User: The target is an N-acetyltransferase from Actinomycetes, possibly a single domain of it: MSDATTPAQETVLTIGAHDAALEKRLEDELDAFNAAATVGAERAEFSVQVTDTEGELIGGLSAWVWGGLCGIHLLWVREESRSAGWGAKLLHAAEQEAVRRGCDRATVSSYTFQAPGFYERQGYTEVGRVPGMPGGHADVYLYKELKG

The starting design is a 72-residue minibinder: MKVDVDKLSSMSRDELFDLAEALFDELERRNPEAAKNPDLLKQYNKASDMYFNPEEGYPEKMIDLIKQLLEQ

Predicted starting complex, target first:
């Protein structure tokens, strides 16, 4: 028998572009693995938003929670509303929701061209940074202990 | 931004908070190094905490911060 007539299935390594079905599968497998490796930790996501009287978005925040840690994924306030403290109000609301969900820590990253100083005045402390971003910038990682 | 210091004591707790946020954001854009002053950040953290967790002395602490921000 030659190697070409009845080969066993062979492993294949493939480099491809963005693949949403693959991402979904990887998320499912990692969620199962992470759940099995931790004592009942539940992964969840939540959001906070504020809208004007016409229903238009003033600002919003998305976050994830897992293992007592809350990660701030996105925070945005429309330009014409940035003078009214909505960033701080949205972040505070998210921190209170994280505490309600059992978190005792929060984390966020912010590029140096964004506003990492905003998080520092909210009580976050830099725990590290990734240098070498375009324009000589860095990705700054920050952390805060939450008080329940 | 125009701020009448003589009117700070008549502002509501929400108005004081919003003003302090606007002034701090403007300082951060204009002079990022001044916005990183540890004493200024400590005053902000204290006053902001008193805003979200109501305590006596909030109007005064936030007014003190606003005056500090105006001096920057």
């Amino acid at each position: 028998m030659s190697d070409a007539t009845t080969p066993a299935q062979e492993t294949v390594l493939t480099i491809g572009a963005h693949d949403a079905a693959l991402e979904k599968r990887l998320e499912d497998e990692l969620d199962a693995f992470n759940a099995a490796a931790t004592v009942g930790a539940e992964r969840a996501e939540f959001s906070v938003q504020v809208t004007d009287t016409e229903g238009e978005l003033i600002g919003g925040l998305s976050a994830w929670v897992w293992g007592g840690l809350c990660g701030i994924h996105l925070l945005w306030v429309r330009e014409e509303s940035r003078s009214a403290g909505w960033g701080a109000k949205l972040l505070h609301a998210a921190e209170q929701e994280a505490v309600r969900r059992g978190c005792d820590r929060a984390t966020v990253s912010s590029y140096t061209f964004q506003a990492p100083g905003f998080y520092e005045r909210q009580g976050y402390t830099e725990v590290g940074r990734v240098p070498g971003m375009p324009g000589g910038h860095a990705d700054v990682y920050l952390y805060k202990e939450l008080k329940g | 931004m125009k701020v009448d210091v003589d009117k700070l004591s008549s502002m509501s707790r929400d108005e004081l908070f919003d003003l302090a946020e606007a002034l701090f954001d403007e300082l951060e854009r204009r002079n990022p190094e001044a916005a990183k002053n540890p004493d200024l950040l400590k005053q902000y953290n204290k006053a902001s905490d008193m805003y979200f967790n109501p305590e006596e002395g909030y109007p005064e602490k936030m007014i003190d911060l606003i005056k500090q921000l105006l001096e920057q």

Where do they meet?

Model: The binder's second and fourth helices lie against two stretches of the target. One includes loop residues Ser83, Ala84 and Gly85, followed by helical Ala88, Lys89 and His92. The other is a helix bearing Arg121 and Gln122. All mutations are in the binder, and every residue numbered above 72 is the target's. Structures and outcomes alike are computed, with each effect judged at a predicted interface rather than measured.

User: With the starting design as the reference, what do F17I, A22R and D25L do?

Model: Phe17 rests against Ala88 and Lys89, Ala22 touches Ser83, and Asp25 forms a salt bridge with Arg121. The combination is predicted to impair binding severely. No reliable complex emerges, possibly because it removes an aromatic ring and an acid while adding positive charge near a basic site.

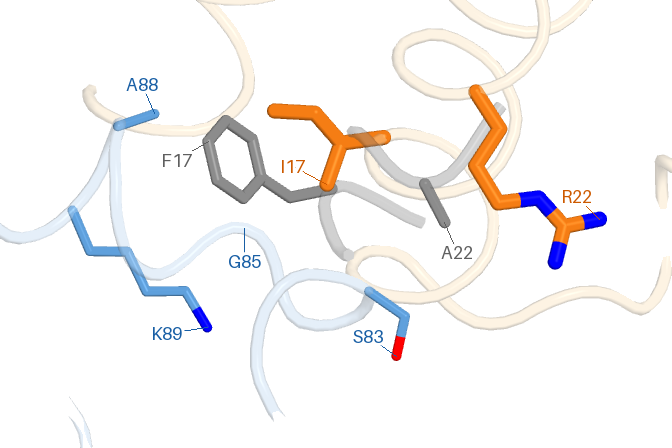
F17I and A22R near Ser83, Ala88 and Lys89, with old side chains gray, new ones orange and target residues blue. Dashes in these pictures mark polar contacts in a single prediction; a bond that most other predictions lack is treated as absent in the text.

User: What about A22Y, L41Q and Y44Q?

Model: Ala22 sits against Ser83, Leu41 and Tyr44 both contact Arg121, and Tyr44 also hydrogen-bonds to Gln122. This variant underperforms badly in silico, and its placement is uncertain. The glutamines may give Arg121 too little nonpolar cover, or tyrosine may crowd the target loop.

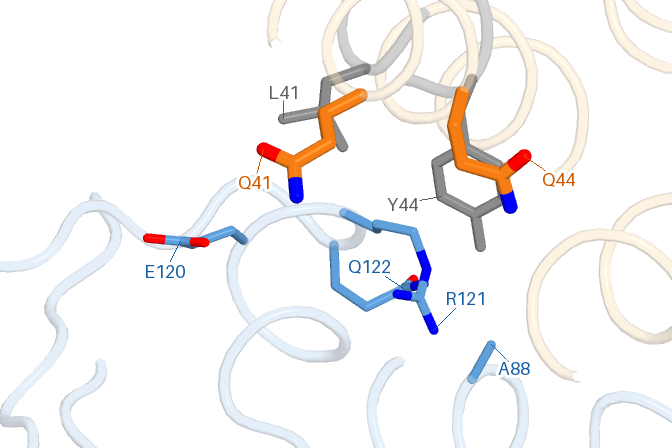
Y44Q and L41Q beside target Arg121 and Gln122.

User: How do E21Q and N45E fare?

Model: Glu21 touches Gly85 and pairs with Arg121, while Asn45 only grazes Arg121, Gln122 and Gly123. The pair is computed to be unfavorable. Gln21 keeps the Gly85 contact without the salt bridge, and Glu45 finds no lasting partner. Losing that charge pair may outweigh a new hydrogen bond from binder Glu28 to the Gly117 backbone.

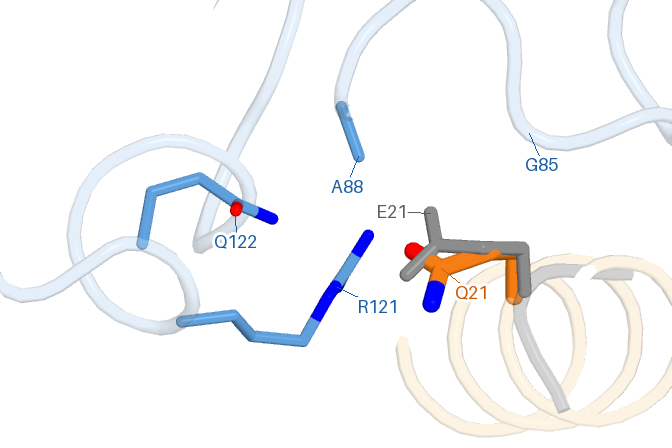
E21Q near target Gly85 and Arg121.

User: And F24D with F52H?

Model: Phe24 lies against Arg121, and Phe52 against Lys89 and His92. These mutations are expected to reduce affinity sharply. The binder has no dependable pose, perhaps because both nonpolar rings give way to more polar groups. Arginine and lysine are charged at their tips, but their hydrocarbon stems offer packing surface.

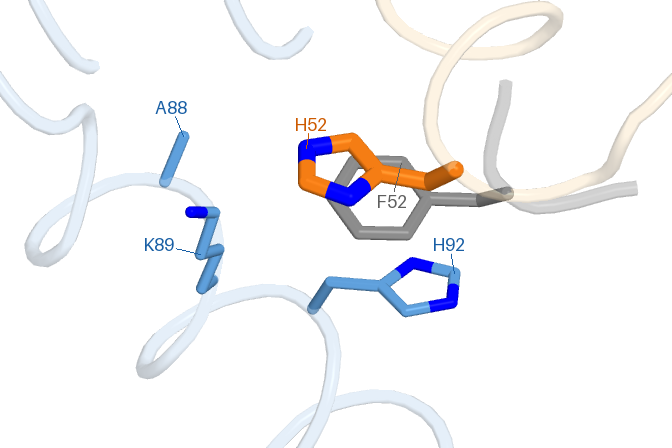
F52H beside target Ala88, Lys89 and His92.

User: What happens with E21H and E28R?

Model: Glu21 makes its salt bridge to Arg121, and Glu28 just brushes Gly117. This round is computed to be strongly unfavorable, with no trustworthy docking. Removing two acids and adding an arginine plausibly makes this helix a poorer electrostatic match for Arg121.

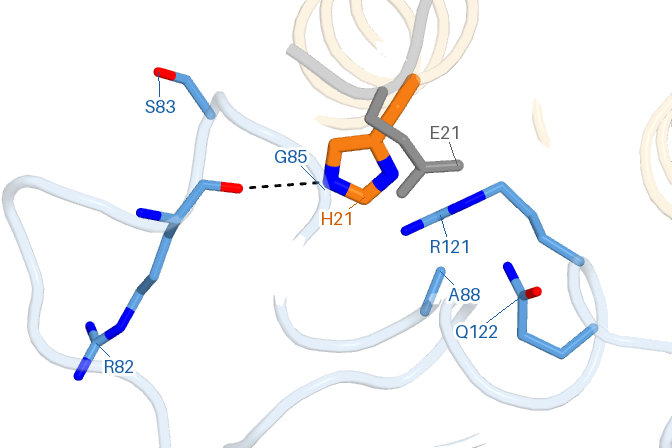
E21H among target Arg82, Gly85 and Arg121.

User: What comes of E28V and N45W?

Model: Both original residues make only glancing contact, Glu28 with Gly117 and Asn45 around Arg121. The variant underperforms in silico. Trp45 hydrogen-bonds to the Arg121 backbone and leans on Gly123, while Val28 skims Arg121. Those added contacts do not explain the decline.

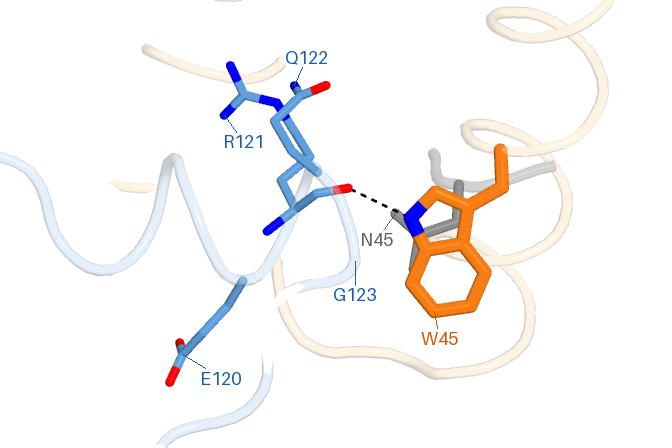
N45W next to target Arg121 and Gly123.

User: How about F24Y and F52I?

Model: Phe24 contacts Arg121, and Phe52 covers Lys89 and His92. Predicted binding is essentially unchanged, so the starting design remains the reference. Tyr24 still meets Arg121, and Ile52 touches Ala88 and His92. Other contacts shift, including loss of the salt bridge from binder Asp18 to Lys89. Keeping position 24 aromatic and position 52 nonpolar may be enough in this combination.

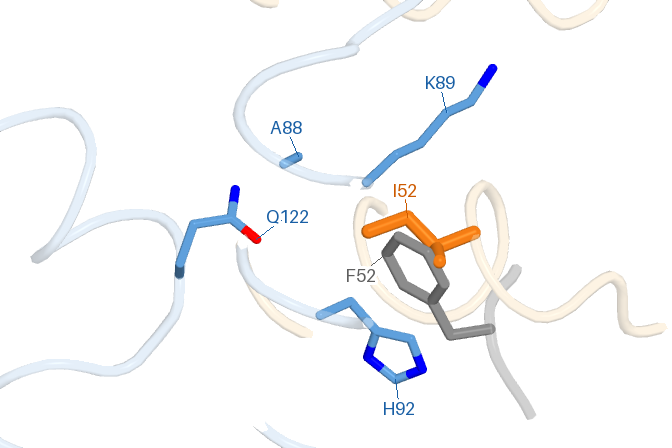
F52I facing target Ala88, Lys89 and His92.

User: What do M1P, D18N and E21D do?

Model: Met1 has no consistent target contact. Asp18 touches Ala84 and pairs with Lys89, while Glu21 touches Gly85 and pairs with Arg121. Together the mutations are predicted to improve binding, and all three enter the reference. Pro1 stays off the interface, Asn18 trades the Lys89 salt bridge for a hydrogen bond, and Asp21 keeps both partners. The shorter acid may hold Arg121 with less loss of flexibility, though no mutation is tested alone.

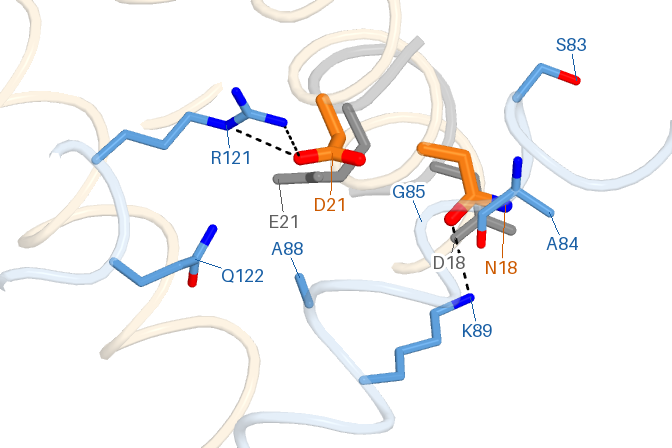
E21D and D18N near target Ala84, Gly85, Lys89 and Arg121.

User: On that reference, what about D25E and Y51R?

Model: Asp25 pairs with Arg121, and Tyr51 lies along Lys89. The mutations are expected to reduce affinity greatly, and no clear binding arrangement is found. Arg51 could repel Lys89, and the longer acid could fit Arg121 less well.

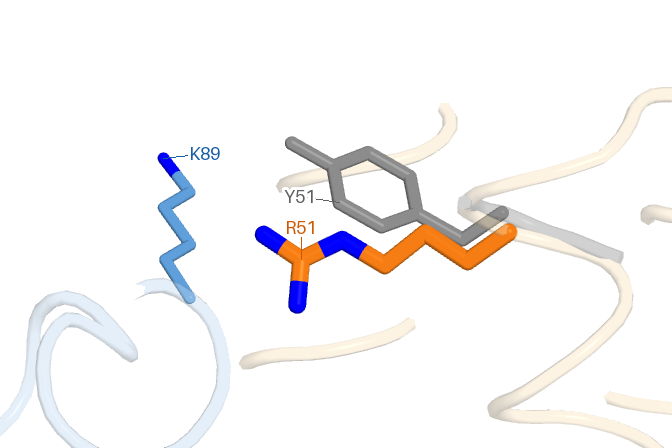
Y51R beside target Lys89.

User: And E28I with K46E?

Model: Glu28 lightly touches Gly117, and Lys46 has no regular target partner. The pair is computed to be unfavorable. Ile28 settles more closely against Gly117, so packing does not account for the result. Losing an acid near Arg121 might matter, as might the charge reversal at position 46.

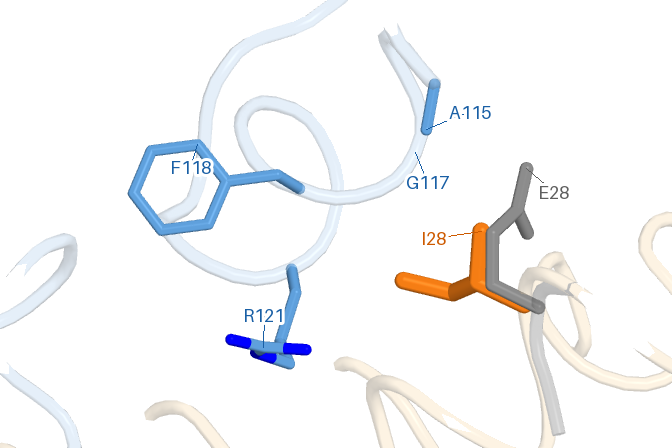
E28I near target Gly117, Phe118 and Arg121.

User: What follows from A22T, F24Y and F52L?

Model: Ala22 meets Ser83, Phe24 meets Arg121, and Phe52 now spans Ala88, Lys89 and His92. The variant underperforms by a wide margin in silico. Tyr24 retains Arg121, but Thr22 leaves Ser83 and Leu52 leaves Ala88. Binder Ser48 and Tyr51 gain hydrogen bonds, while Phe17 and Asn18 lose Lys89 and Asp21 loses Gly85. Branched threonine may be nudging the second helix away from the target loop.

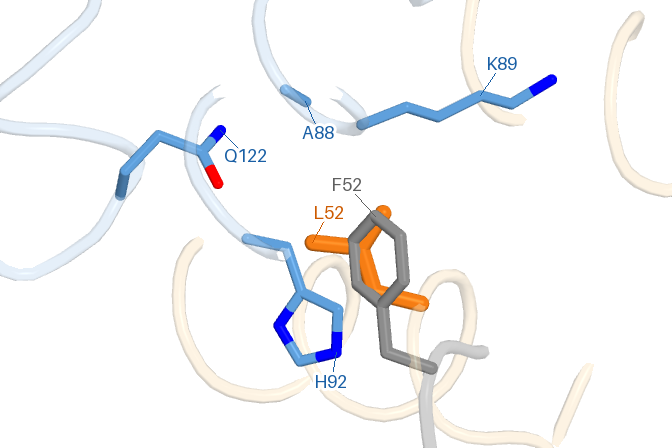
F52L alongside target Ala88, Lys89 and His92.

User: What if A22T comes with D25E and F52Q?

Model: These alter the Ser83 contact, a salt bridge to Arg121 and the ring against Lys89 and His92, respectively. The set is predicted to impair binding heavily, leaving no credible pose. Polar glutamine may replace the ring poorly, but both accompanying mutations also appear in earlier unfavorable rounds.

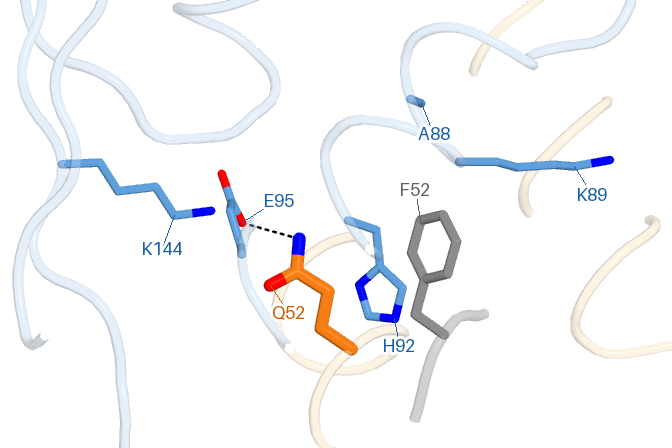
F52Q with target Ala88, Lys89 and His92.

User: How do D21E and F24Y compare with the reference?

Model: Asp21 touches Gly85 and pairs with Arg121, which Phe24 also contacts. This round is expected to reduce affinity. Both new residues preserve those contacts, and binder Glu28 bonds to the Gly117 backbone. Glu21 also hydrogen-bonds to Gln122, while Tyr44 loses its own bond there, suggesting that the longer acid competes for that partner in this variant.

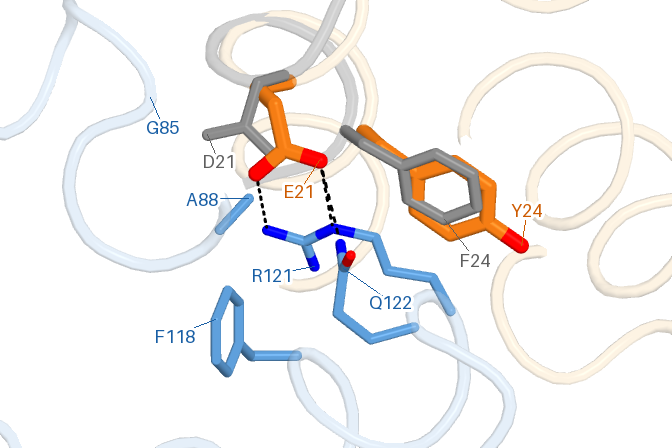
D21E and F24Y around target Gly85, Arg121 and Gln122.

User: What about N18R and Y51R?

Model: Asn18 touches Ala84 and hydrogen-bonds to Lys89, the residue Tyr51 rests on. The pair is computed to be highly unfavorable, and the binder cannot be placed reliably. Repulsion is a likely cause, since two arginines would flank the target lysine.

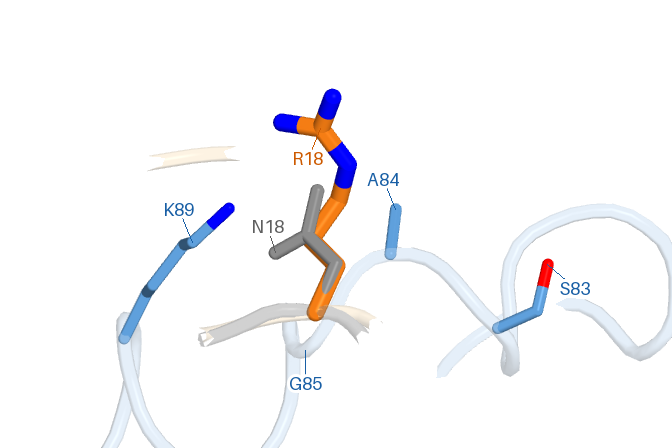
N18R near target Ala84 and Lys89, with the variant overlaid on the earlier design's pose.

User: And Y44D with F52E?

Model: Tyr44 contacts Arg121 and bonds to Gln122, while Phe52 covers Ala88, Lys89 and His92. The variant underperforms drastically in silico, without a well-defined complex. Although the site is basic, acids apparently cannot stand in for this pair of rings.

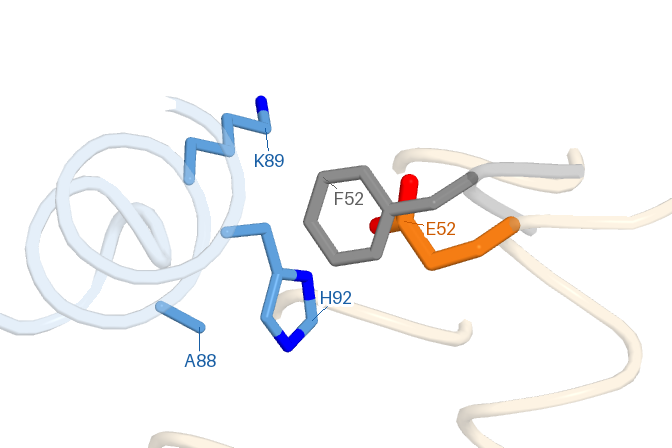
F52E next to target Ala88, Lys89 and His92.

User: What is the effect of N18L and Y51D?

Model: Both original residues engage Lys89, Asn18 through a hydrogen bond and Tyr51 through packing. The mutations are predicted to impair binding severely, and the pose is unresolved. Leucine's side chain cannot hydrogen-bond and aspartate offers little packing surface, so both interactions may be lost.

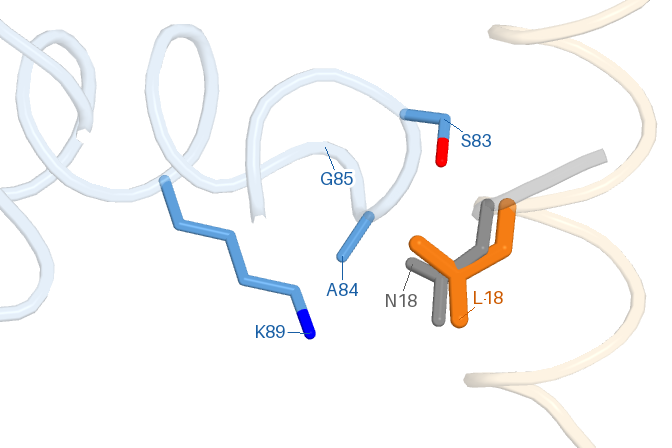
N18L by target Ser83, Ala84 and Lys89.

User: How do D25Y and F52W do?

Model: Asp25 pairs with Arg121, and Phe52 sits on Ala88, Lys89 and His92. The change is computed to be unfavorable. Tyr25 only grazes Arg82 and Arg121, and Trp52 keeps Lys89 and His92 but not Ala88. The extra bulk seems not to repay the missing salt bridge.

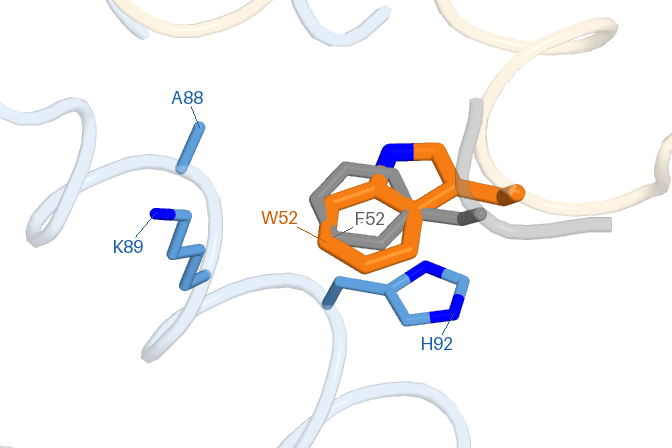
F52W near target Ala88, Lys89 and His92.

User: What about F24Y with N45Q?

Model: Phe24 lies against Arg121, and Asn45 scarcely reaches Arg121, Gln122 and Gly123. The pair is expected to enhance affinity greatly, and both mutations join the reference. Tyr24 maintains its contact, while Gln45 presses against Arg121 and hydrogen-bonds to the Glu120 backbone. An extra methylene plausibly brings the amide within reach. Earlier rounds containing F24Y show no gain, which points toward Gln45 without isolating it.

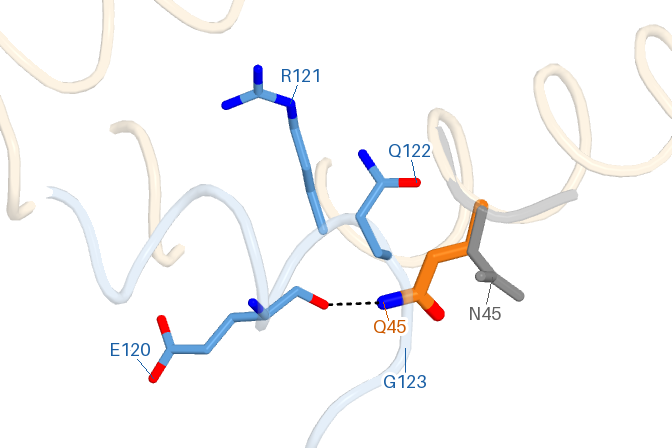
N45Q beside target Glu120 and Arg121.

User: And F17L with Q45T?

Model: Phe17 rests on Ala88 and Lys89, and Gln45 engages Glu120 and Arg121. This variant strongly underperforms the reference in silico, with no convincing pose. Threonine is probably too short for the backbone bond, and leucine may cover less surface than the ring.

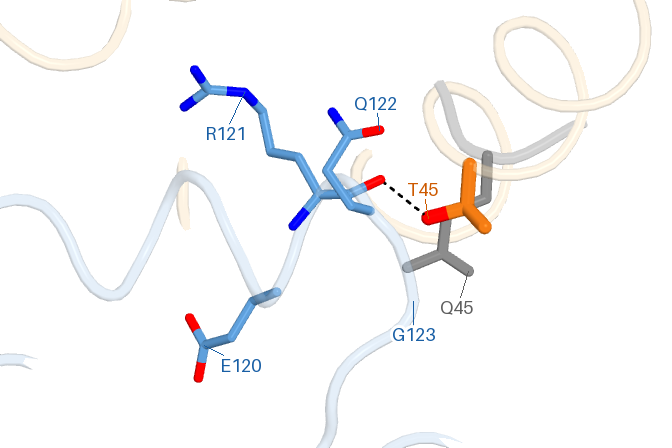
Q45T beside target Glu120 and Arg121.

User: Which design is best overall?

Model: It carries M1P, D18N, E21D, F24Y and N45Q, and is predicted to bind far better than the start: PKVDVDKLSSMSRDELFNLADALYDELERRNPEAAKNPDLLKQYQKASDMYFNPEEGYPEKMIDLIKQLLEQ

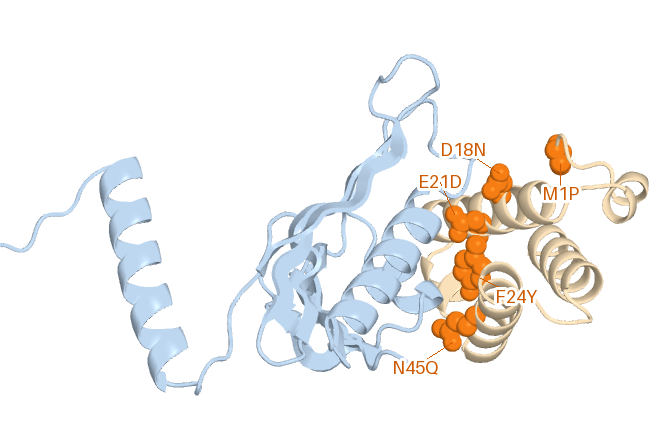
The whole final complex, with the target pale blue, the binder pale orange and side chains that differ from the start as orange spheres.

User: What does this target want from a binder?

Model: The predictions favor surrounding target Arg121 with both acids and packing surface. In the final model, binder Asp21, Asp25 and Glu28 form salt bridges to it, while Tyr24, Leu41, Tyr44 and Gln45 lie against it. Hydrogen bonds border this cluster, from Tyr44 to Gln122, from Gln45 to the Glu120 backbone and from Glu28 to the Phe118 backbone.

Around target Ala88, Lys89 and His92, they favor rings at binder positions 17, 51 and 52, although isoleucine at 52 is tolerated in one combination. Asn18 supplies a hydrogen bond to Lys89, and small Ala22 fits against Ser83.

Because the mutations come in groups, preferences at single positions remain inferences. Taken together, the predictions argue against adding positive charge beside Lys89 or Arg121, removing the acids around Arg121, enlarging position 22, or replacing interface rings with charged or small polar side chains.